# A nanobody against the putative protein adenylyltransferase MJ1379

The target was the putative protein adenylyltransferase MJ1379.

Target sequence: MKTLSEIKEILRKHKKILKDKYKVKSIALFGSYARGEQTEESDIDIMVEFDENNYPSFSEYLELIEYLEKILGLKVDLITKKSIHNPYVKKSIEEDLIYV

Starting nanobody, numbered sequentially along the chain: QVQLVESGGGLVQPGGSLRLSCAASGFPAEVASYNNMGWFRQAPGQGLEAVAAILGGGGETYYADSVKGRFTISRDNSKNTLYLQMNSLRAEDTAVYYCAATNGLRQVTASRADYWGQGTLVTVSS

The predicted pose of the binder on its target:
């Protein structure tokens, strides 16, 4: 089971690829990994932001998920900042956010 | 338990339109406000292709390049129903169309969807 520090280091090492190939403007962790409450069965919760005028295609978005799962060795629950509309879900996510 | 039932498929001429519906049932109301749903299709002898996704209970949409500008995904959370409006249909759009959903924030992909419908056939004949 990876720690928050290990996850952050992996993401830092790959940040240029995330930006250049997958158009990621910012990347943050939330949920159980951010709170230190993860189990062996936990998926890792990641929020990404894209530039409003430089969004990935659907195929690029799906490839980003696969790429993150590959480099982390974990199942990834990827959300975008834009997709959060429910104010209670938004508040809960924002309370945990750890930017990489 | 959770069921997804597609409808609206049929035979249509090239250039025509169809609207697919996917009635979802059995989801807790809170999940339906933020889960992810999508449409996939499988042409005869082909693999499964992701067509469109609607994320975060309706906040964000994605489309395959092959359908962008012609298809519109939407959902009505009060009716727990997903839609695909298909305009300017082409012969290559002929396929069985499947509705898919997740229980939570997980992205709706072919390998990660929690629920699938049985499919509805769309035939675009010249």
């Amino acid at each position: 089971m990876k720690t928050l520090s290990e996850i952050k280091e992996i993401l830092r090492k790959h940040k240029k690829i995330l930006k250049d190939k997958y158009k990621v403007k910012s990347i943050a962790l939330f949920g159980s990994y951010a709170r230190g409450e993860q189990t062996e069965e936990s998926d890792i919760d990641i929020m990404v932001e894209f530039d409003e005028n430089n969004y990935p295609s659907f195929s690029e978005y799906l490839e980003l998920i696969e790429y993150l799962e590959k480099i982390l060795g974990l199942k990834v629950d990827l959300i975008t900042k834009k997709s959060i509309h429910n104010p209670y879900v938004k508040k809960s996510i924002e309370e945990d956010l750890i930017y990489v | 338990q959770v069921q997804l039932v597609e409808s609206g498929g049929g035979l249509v001429q090239p250039g025509g339109s169809l609207r697919l519906s996917c009635a979802a049932s059995g989801f807790p109301a809170e999940v339906a406000s933020y889960n992810n749903m999508g449409w996939f299709r499988q042409a005869p002898g082909q693999g499964l292709e992701a067509v469109a996704a609607i994320l975060g209970g309706g906040g964000e949409t994605y489309y395959a390049d092959s359908v962008k500008g012609r298809f519109t995904i939407s959902r009505d959370n009060s009716k727990n129903t997903l839609y695909l409006q298909m305009n300017s249909l082409r012969a290559e759009d002929t396929a069985v169309y499947y509705c898919a959903a997740t229980n939570g924030l997980r992205q709706v992909t072919a390998s990660r969807a929690d629920y699938w419908g049985q499919g509805t056939l769309v035939t675009v004949s010249s």

However plausible they look, all structures and binding effects here were computed, not measured.

## CDR2 and the surface around target F58

Round 1 made G57S in CDR2, at a glycine with no steady hold on the target. Benchmarked against the starting baseline, the variant ranked lower for predicted binding. It could not be placed reliably, so the contacts offered no explanation.

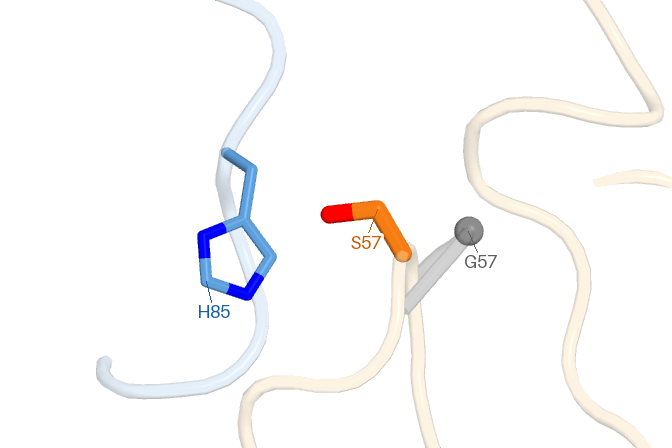
G57S near target H85, with the old residue in gray, the new side chain in orange and the target in blue. These views use one predicted model apiece and draw its polar contacts as dashes; some don't hold up in repeat predictions, and the text doesn't count them.

Round 2 combined E60S and Y62L in CDR2. The glutamate had hydrogen-bonded to target T80 and lain against T80, K82 and S83, while the tyrosine rested on target F58 and Y61. The predicted verdict was a gain, and the pair became the baseline. The serine still touched target K82 and S83, the leucine kept both aromatic partners, and binder Y63 gained a backbone-to-backbone hydrogen bond with target F58. Smaller side chains may have let the strand settle closer, though neither mutation could be credited alone.

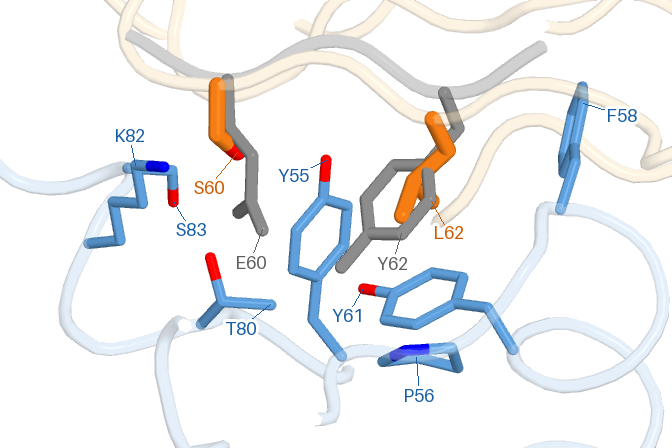
E60S and Y62L beside target F58, Y61, T80, K82 and S83.

## CDR2, CDR3 and the helix bearing target Y61 and I65

Round 3 paired L62Y with Q107H in CDR3. The leucine had touched target F58 and Y61, and the glutamine target I65. On the target, this was a probable large impairment. No trustworthy pose emerged; the two rings may have crowded the interface.

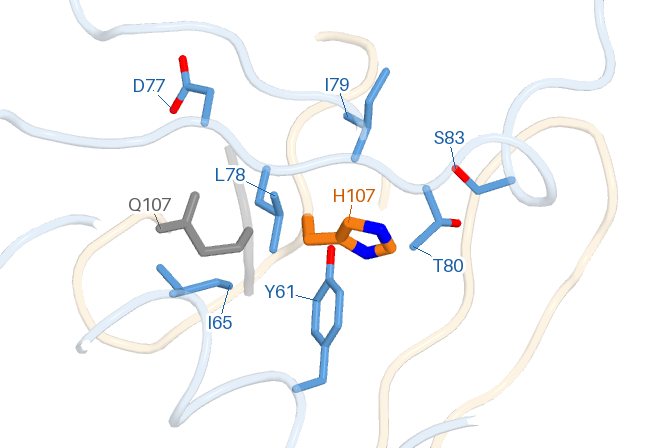
Q107H among target Y61, I65, D77 and L78.

Round 4 tried A53F and Q107L, where the CDR2 alanine had sat against target F58 and the glutamine against target I65. This form was predicted to perform far worse than the baseline. Its placement was uncertain, but a phenyl ring might well not fit where a methyl already met the target.

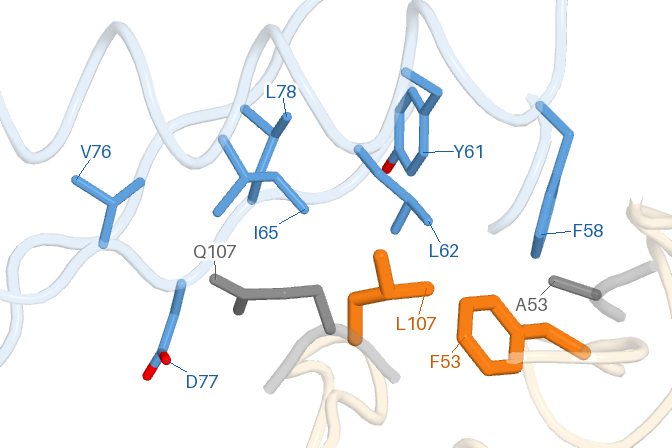
A53F and Q107L with target F58, Y61, I65 and L78.

Round 5 made N103E, at a CDR3 asparagine with no lasting target contact. Benchmarked against the baseline, it ranked about equally for predicted binding and was not kept. The glutamate found no partner either, which probably explained why the added charge mattered little.

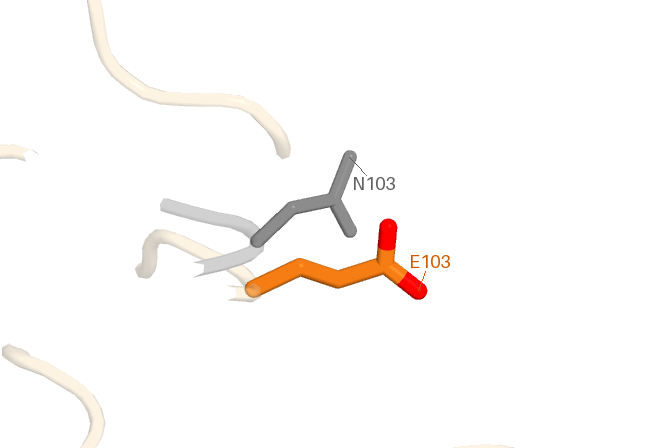
N103E, with no target residue close enough to be drawn.

Round 6 combined L55I and L62Y in CDR2. Binder L55 had only grazed target Y61, T80 and S83, while binder L62 leaned on target F58 and Y61. The computed verdict was a large loss. Without a dependable model of the complex, neither the branching of isoleucine nor the bulk of tyrosine could be singled out.

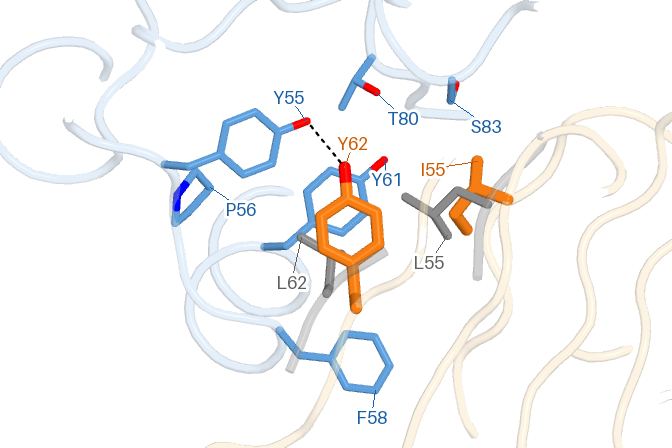
L55I and L62Y near target Y55, F58, Y61, T80 and S83.

## The loops facing target K75 to H85

Round 7 made Q107S, shortening the side chain that had touched target I65. On the target, this was a probable improvement, and it was carried forward. The serine hydrogen-bonded to the backbone of target L78, and binder R106 came to rest against target D77. A small polar residue probably let CDR3 approach this strand more easily.

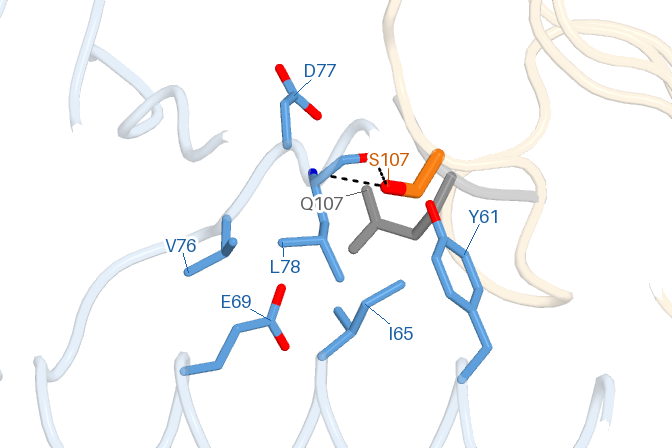
Q107S beside target Y61, I65, D77 and L78.

Round 8 paired G56S in CDR2 with R112Y in CDR3. The glycine had just brushed target S83. The arginine had formed salt bridges with target D43, E69 and D77, lain along K75 and hydrogen-bonded to the V76 backbone. Against the target, this form performed far worse than the baseline in the predictions.

The tyrosine touched target E69 and K75 and hydrogen-bonded to E69, but the salt bridges were gone. The serine met target S83 and bonded to its backbone, while binder S60 lost touch with that residue. Removing a positive charge from an acidic cluster was the likeliest cause, although it was not tested alone.

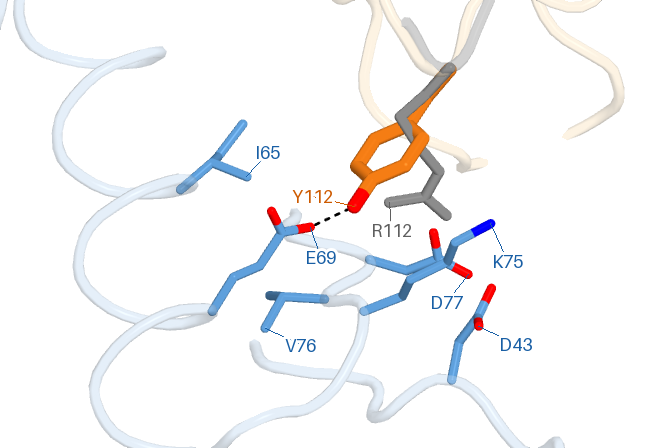
R112Y among target D43, E69, K75, V76 and D77.

Round 9 made N36S in CDR1 and V108P in CDR3. The asparagine had no steady target contact, and the valine only skimmed target F58 and L62. Benchmarked against the baseline, the variant ranked higher for predicted binding and replaced it.

Contacts at both sites were unchanged. Elsewhere, binder G59 gained a backbone hydrogen bond to target H85, and binder R106 a salt bridge with target D77. Binder S107 lost its bond to target L78, and binder R112 came near the like charge of target K75. Proline may have stiffened CDR3 in a useful shape, but the two mutations' shares were unresolved.

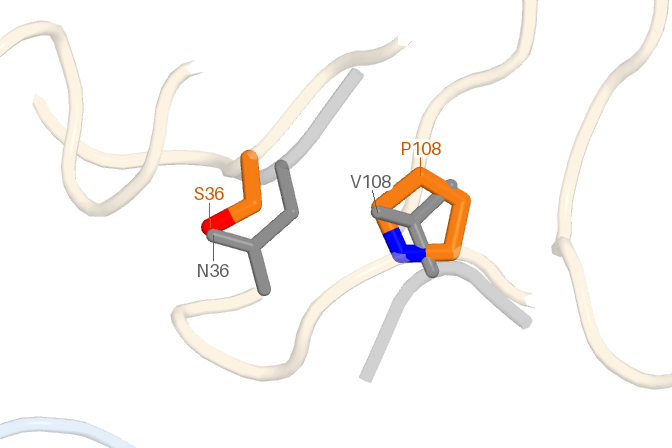
N36S and V108P, with no target residue near enough to be shown.

Round 10 tried L55Y and T109V. The leucine had lightly touched target Y61, T80 and S83, and the CDR3 threonine had rested on target L62. The predicted verdict was a large loss. The complex could not be modelled convincingly, leaving open whether the added ring or the missing threonine hydroxyl was responsible.

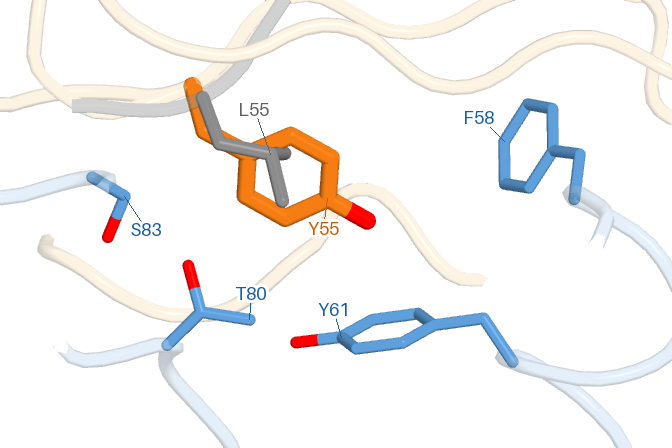
L55Y near target F58, Y61, T80 and S83.

Round 11 combined A53M and G56H. The alanine had touched target F58, and the glycine backbone had hydrogen-bonded to target H85. On the target, the pair was a probable large impairment. Methionine still reached target F58, while histidine traded the H85 bond for contact with target I79 and S83 and a hydrogen bond to the latter. Binder S107 gained a bond to target Y61, but binder F40 and S60 lost target F58 and K82, respectively. Extra bulk at two small positions may have displaced the surrounding surface.

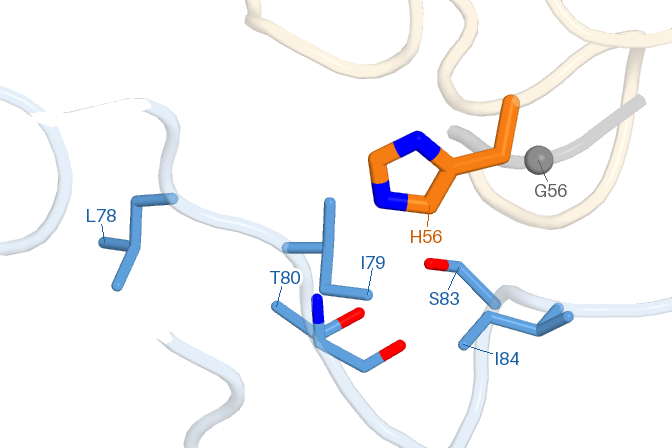
G56H beside target I79, T80, S83 and I84.

## CDR1, CDR2 and the loops bearing target Y55 and N86

Round 12 paired Y34S in CDR1 with L62Y. The tyrosine had covered target V89, and the leucine now lay against target Y55, F58 and Y61. This form was predicted to perform worse than the baseline. Binder Y62 added contacts with target F50 and P56 and a hydrogen bond to target Y55. However, binder S34 held nothing steadily, binder S33 lost its bond to target N86, and binder L105 left target V89. Loosening this edge probably outweighed anything the broader CDR2 contact offered.

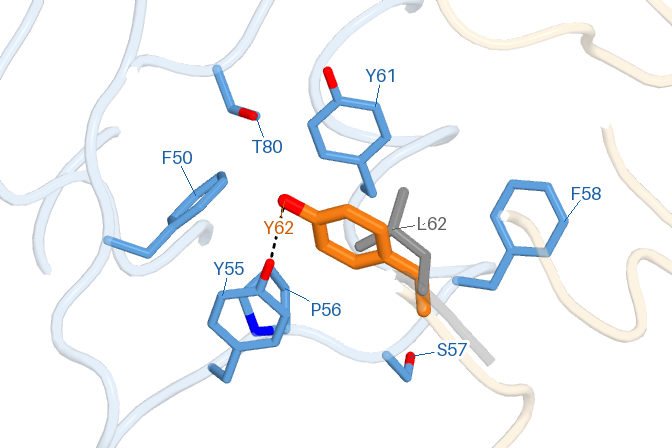
L62Y among target F50, Y55, P56, F58 and Y61.

Round 13 made L55Y and T61M in CDR2. The leucine had made glancing contact with target Y61, T80 and S83, and the threonine with target Y55. Benchmarked against the baseline, the variant ranked about equally for predicted binding and was set aside.

The tyrosine settled against target Y61, while the methionine found no steady partner. A backbone bond to target H85 passed from binder G59 to G58, and binder D65 approached the like charge of target E60. Tyrosine could evidently be accommodated at position 55, which cast suspicion on T109V in round 10, unless T61M was compensating here.

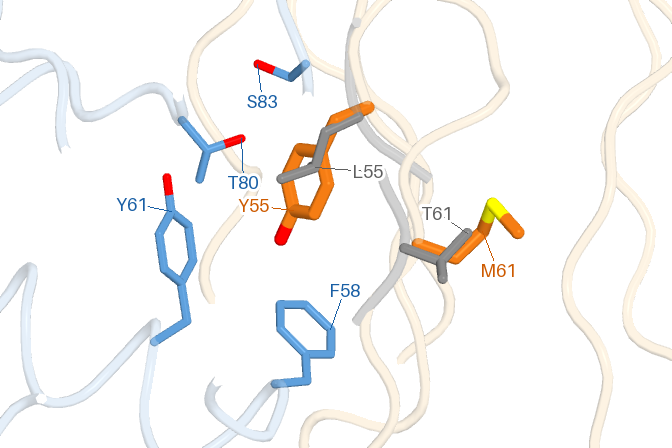
L55Y and T61M with target F58, Y61, T80 and S83.

## CDR3 and CDR2 around target F58, Y61 and L62

Round 14 tried P108L and T109L. The proline had grazed target F58 and L62, and the threonine had sat against target L62. The computed verdict was a loss. Binder L108 touched no more than proline had, and binder L109 moved to target I65. Binder S107 gained hydrogen bonds to target D77 and L78, but binder G56 and G59 lost theirs to target H85, and binder R106 lost its salt bridge. The larger residues may have shifted CDR3 and tilted CDR2 away.

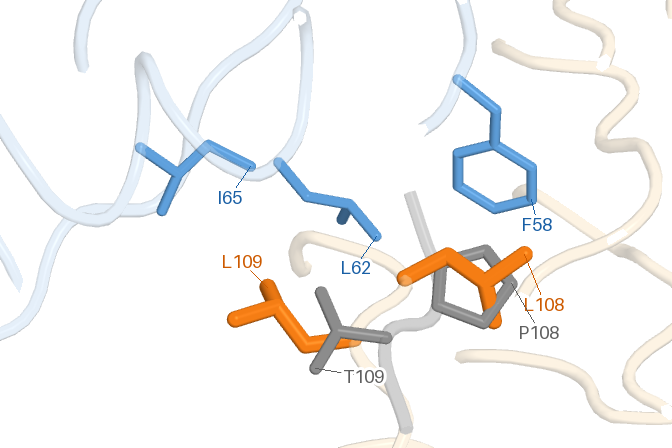
P108L and T109L facing target F58, L62 and I65.

Round 15 restored two starting residues with S107Q and P108V. The serine had lain against target Y61, and the proline had brushed target F58 and L62. On the target, this was a probable large impairment. Glutamine kept the target Y61 contact and valine skimmed only F58; binder L55 gained target S83, while binder L105 lost target I79. These modest changes hardly explained the size of the drop, but N36S apparently could not sustain the earlier gains without the two CDR3 mutations.

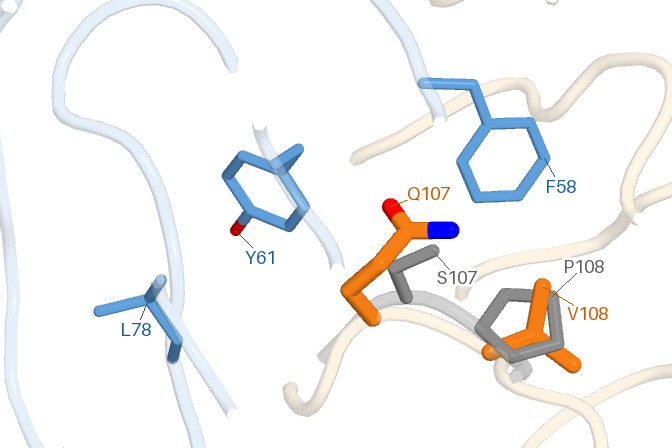
S107Q and P108V near target F58, Y61 and L78.

Round 16 combined L62Y and S107Q. The leucine had touched target Y55, F58 and Y61, and the serine also touched Y61. Against the target, this form was expected to perform far worse than the baseline. No reliable binding geometry was found, though the result agreed with the preference for smaller residues suggested by rounds 2 and 7.

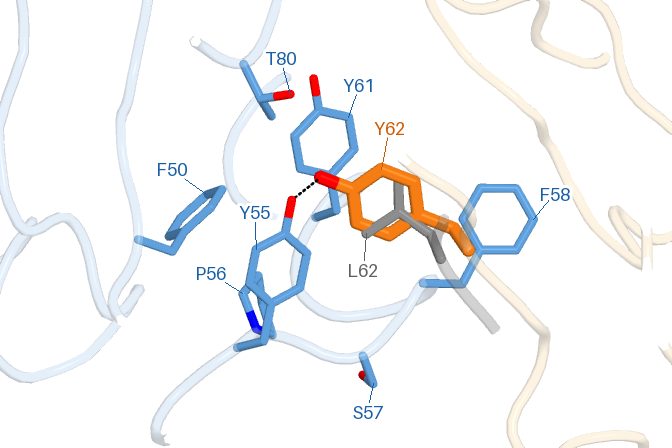
L62Y beside target F50, Y55, F58 and Y61.

Round 17 applied L55I and L62Y to the current baseline, in which binder L55 just reached target Y61, T80 and S83, and binder L62 met target Y55, F58 and Y61. The predicted verdict was a large loss. Isoleucine rested on target S83, while tyrosine kept the aromatic contacts and hydrogen-bonded to target Y55. Binder Y34 gained contact with target N86, but binder S33 lost its bond to that residue and binder L105 lost target V89. The same two losses had appeared in round 12, hinting that tyrosine at binder position 62 levered the nanobody off this edge.

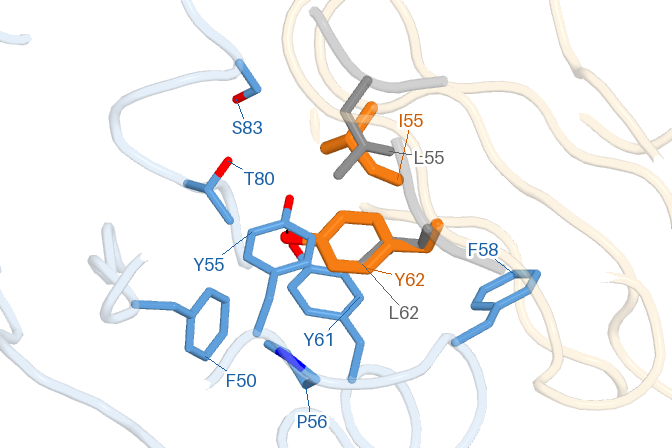
L55I and L62Y with target Y55, F58, Y61, T80 and S83.

## The interface as a whole

The best design was the round 9 baseline, carrying N36S, E60S, Y62L, Q107S and V108P. It ranked far above the start for predicted binding, and its interface was modelled with confidence.

Final sequence: QVQLVESGGGLVQPGGSLRLSCAASGFPAEVASYNSMGWFRQAPGQGLEAVAAILGGGGSTLYADSVKGRFTISRDNSKNTLYLQMNSLRAEDTAVYYCAATNGLRSPTASRADYWGQGTLVTVSS

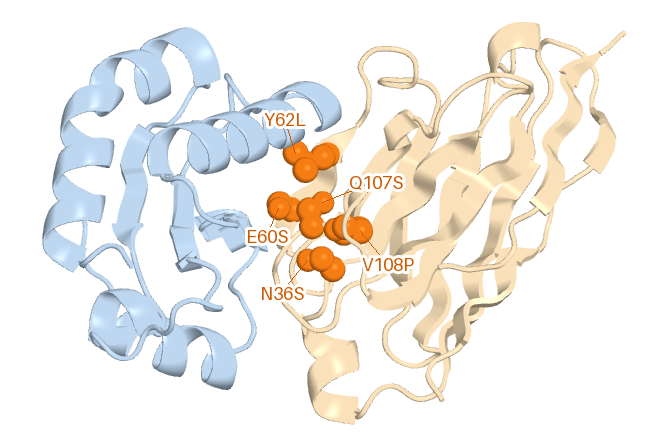
The final complex, with the target pale blue, the binder pale orange and the side chains that differ from the start as orange spheres.

The predictions favored compact nonpolar side chains against the target's aromatic patch. Binder A53 and L62 joined framework F40 and A50 around target F58, with the leucine also reaching target Y55 and Y61. Every variant that enlarged binder A53 or restored binder Y62 ranked lower, although each carried a second mutation.

At the acidic cluster of target D43, E69 and D77, the predictions favored positive charge, supplied by binder R112 with help from R106. Nearby in CDR3, they preferred serine to glutamine at 107, the only gain traced to a single mutation. Binder P108 and T109 were supported only by paired changes.

Along the remaining edge, the favored design kept binder G56 and G59 for backbone bonds to target H85, and small hydroxyls at binder S60 and S33 for target T80 and N86. The nonpolar surfaces of binder Y34 and L105 covered target V89, and the leucine also met target I79. Above all, the predictions argued against giving up charge at binder position 112, and against adding bulk that won local contacts at the expense of others across the interface.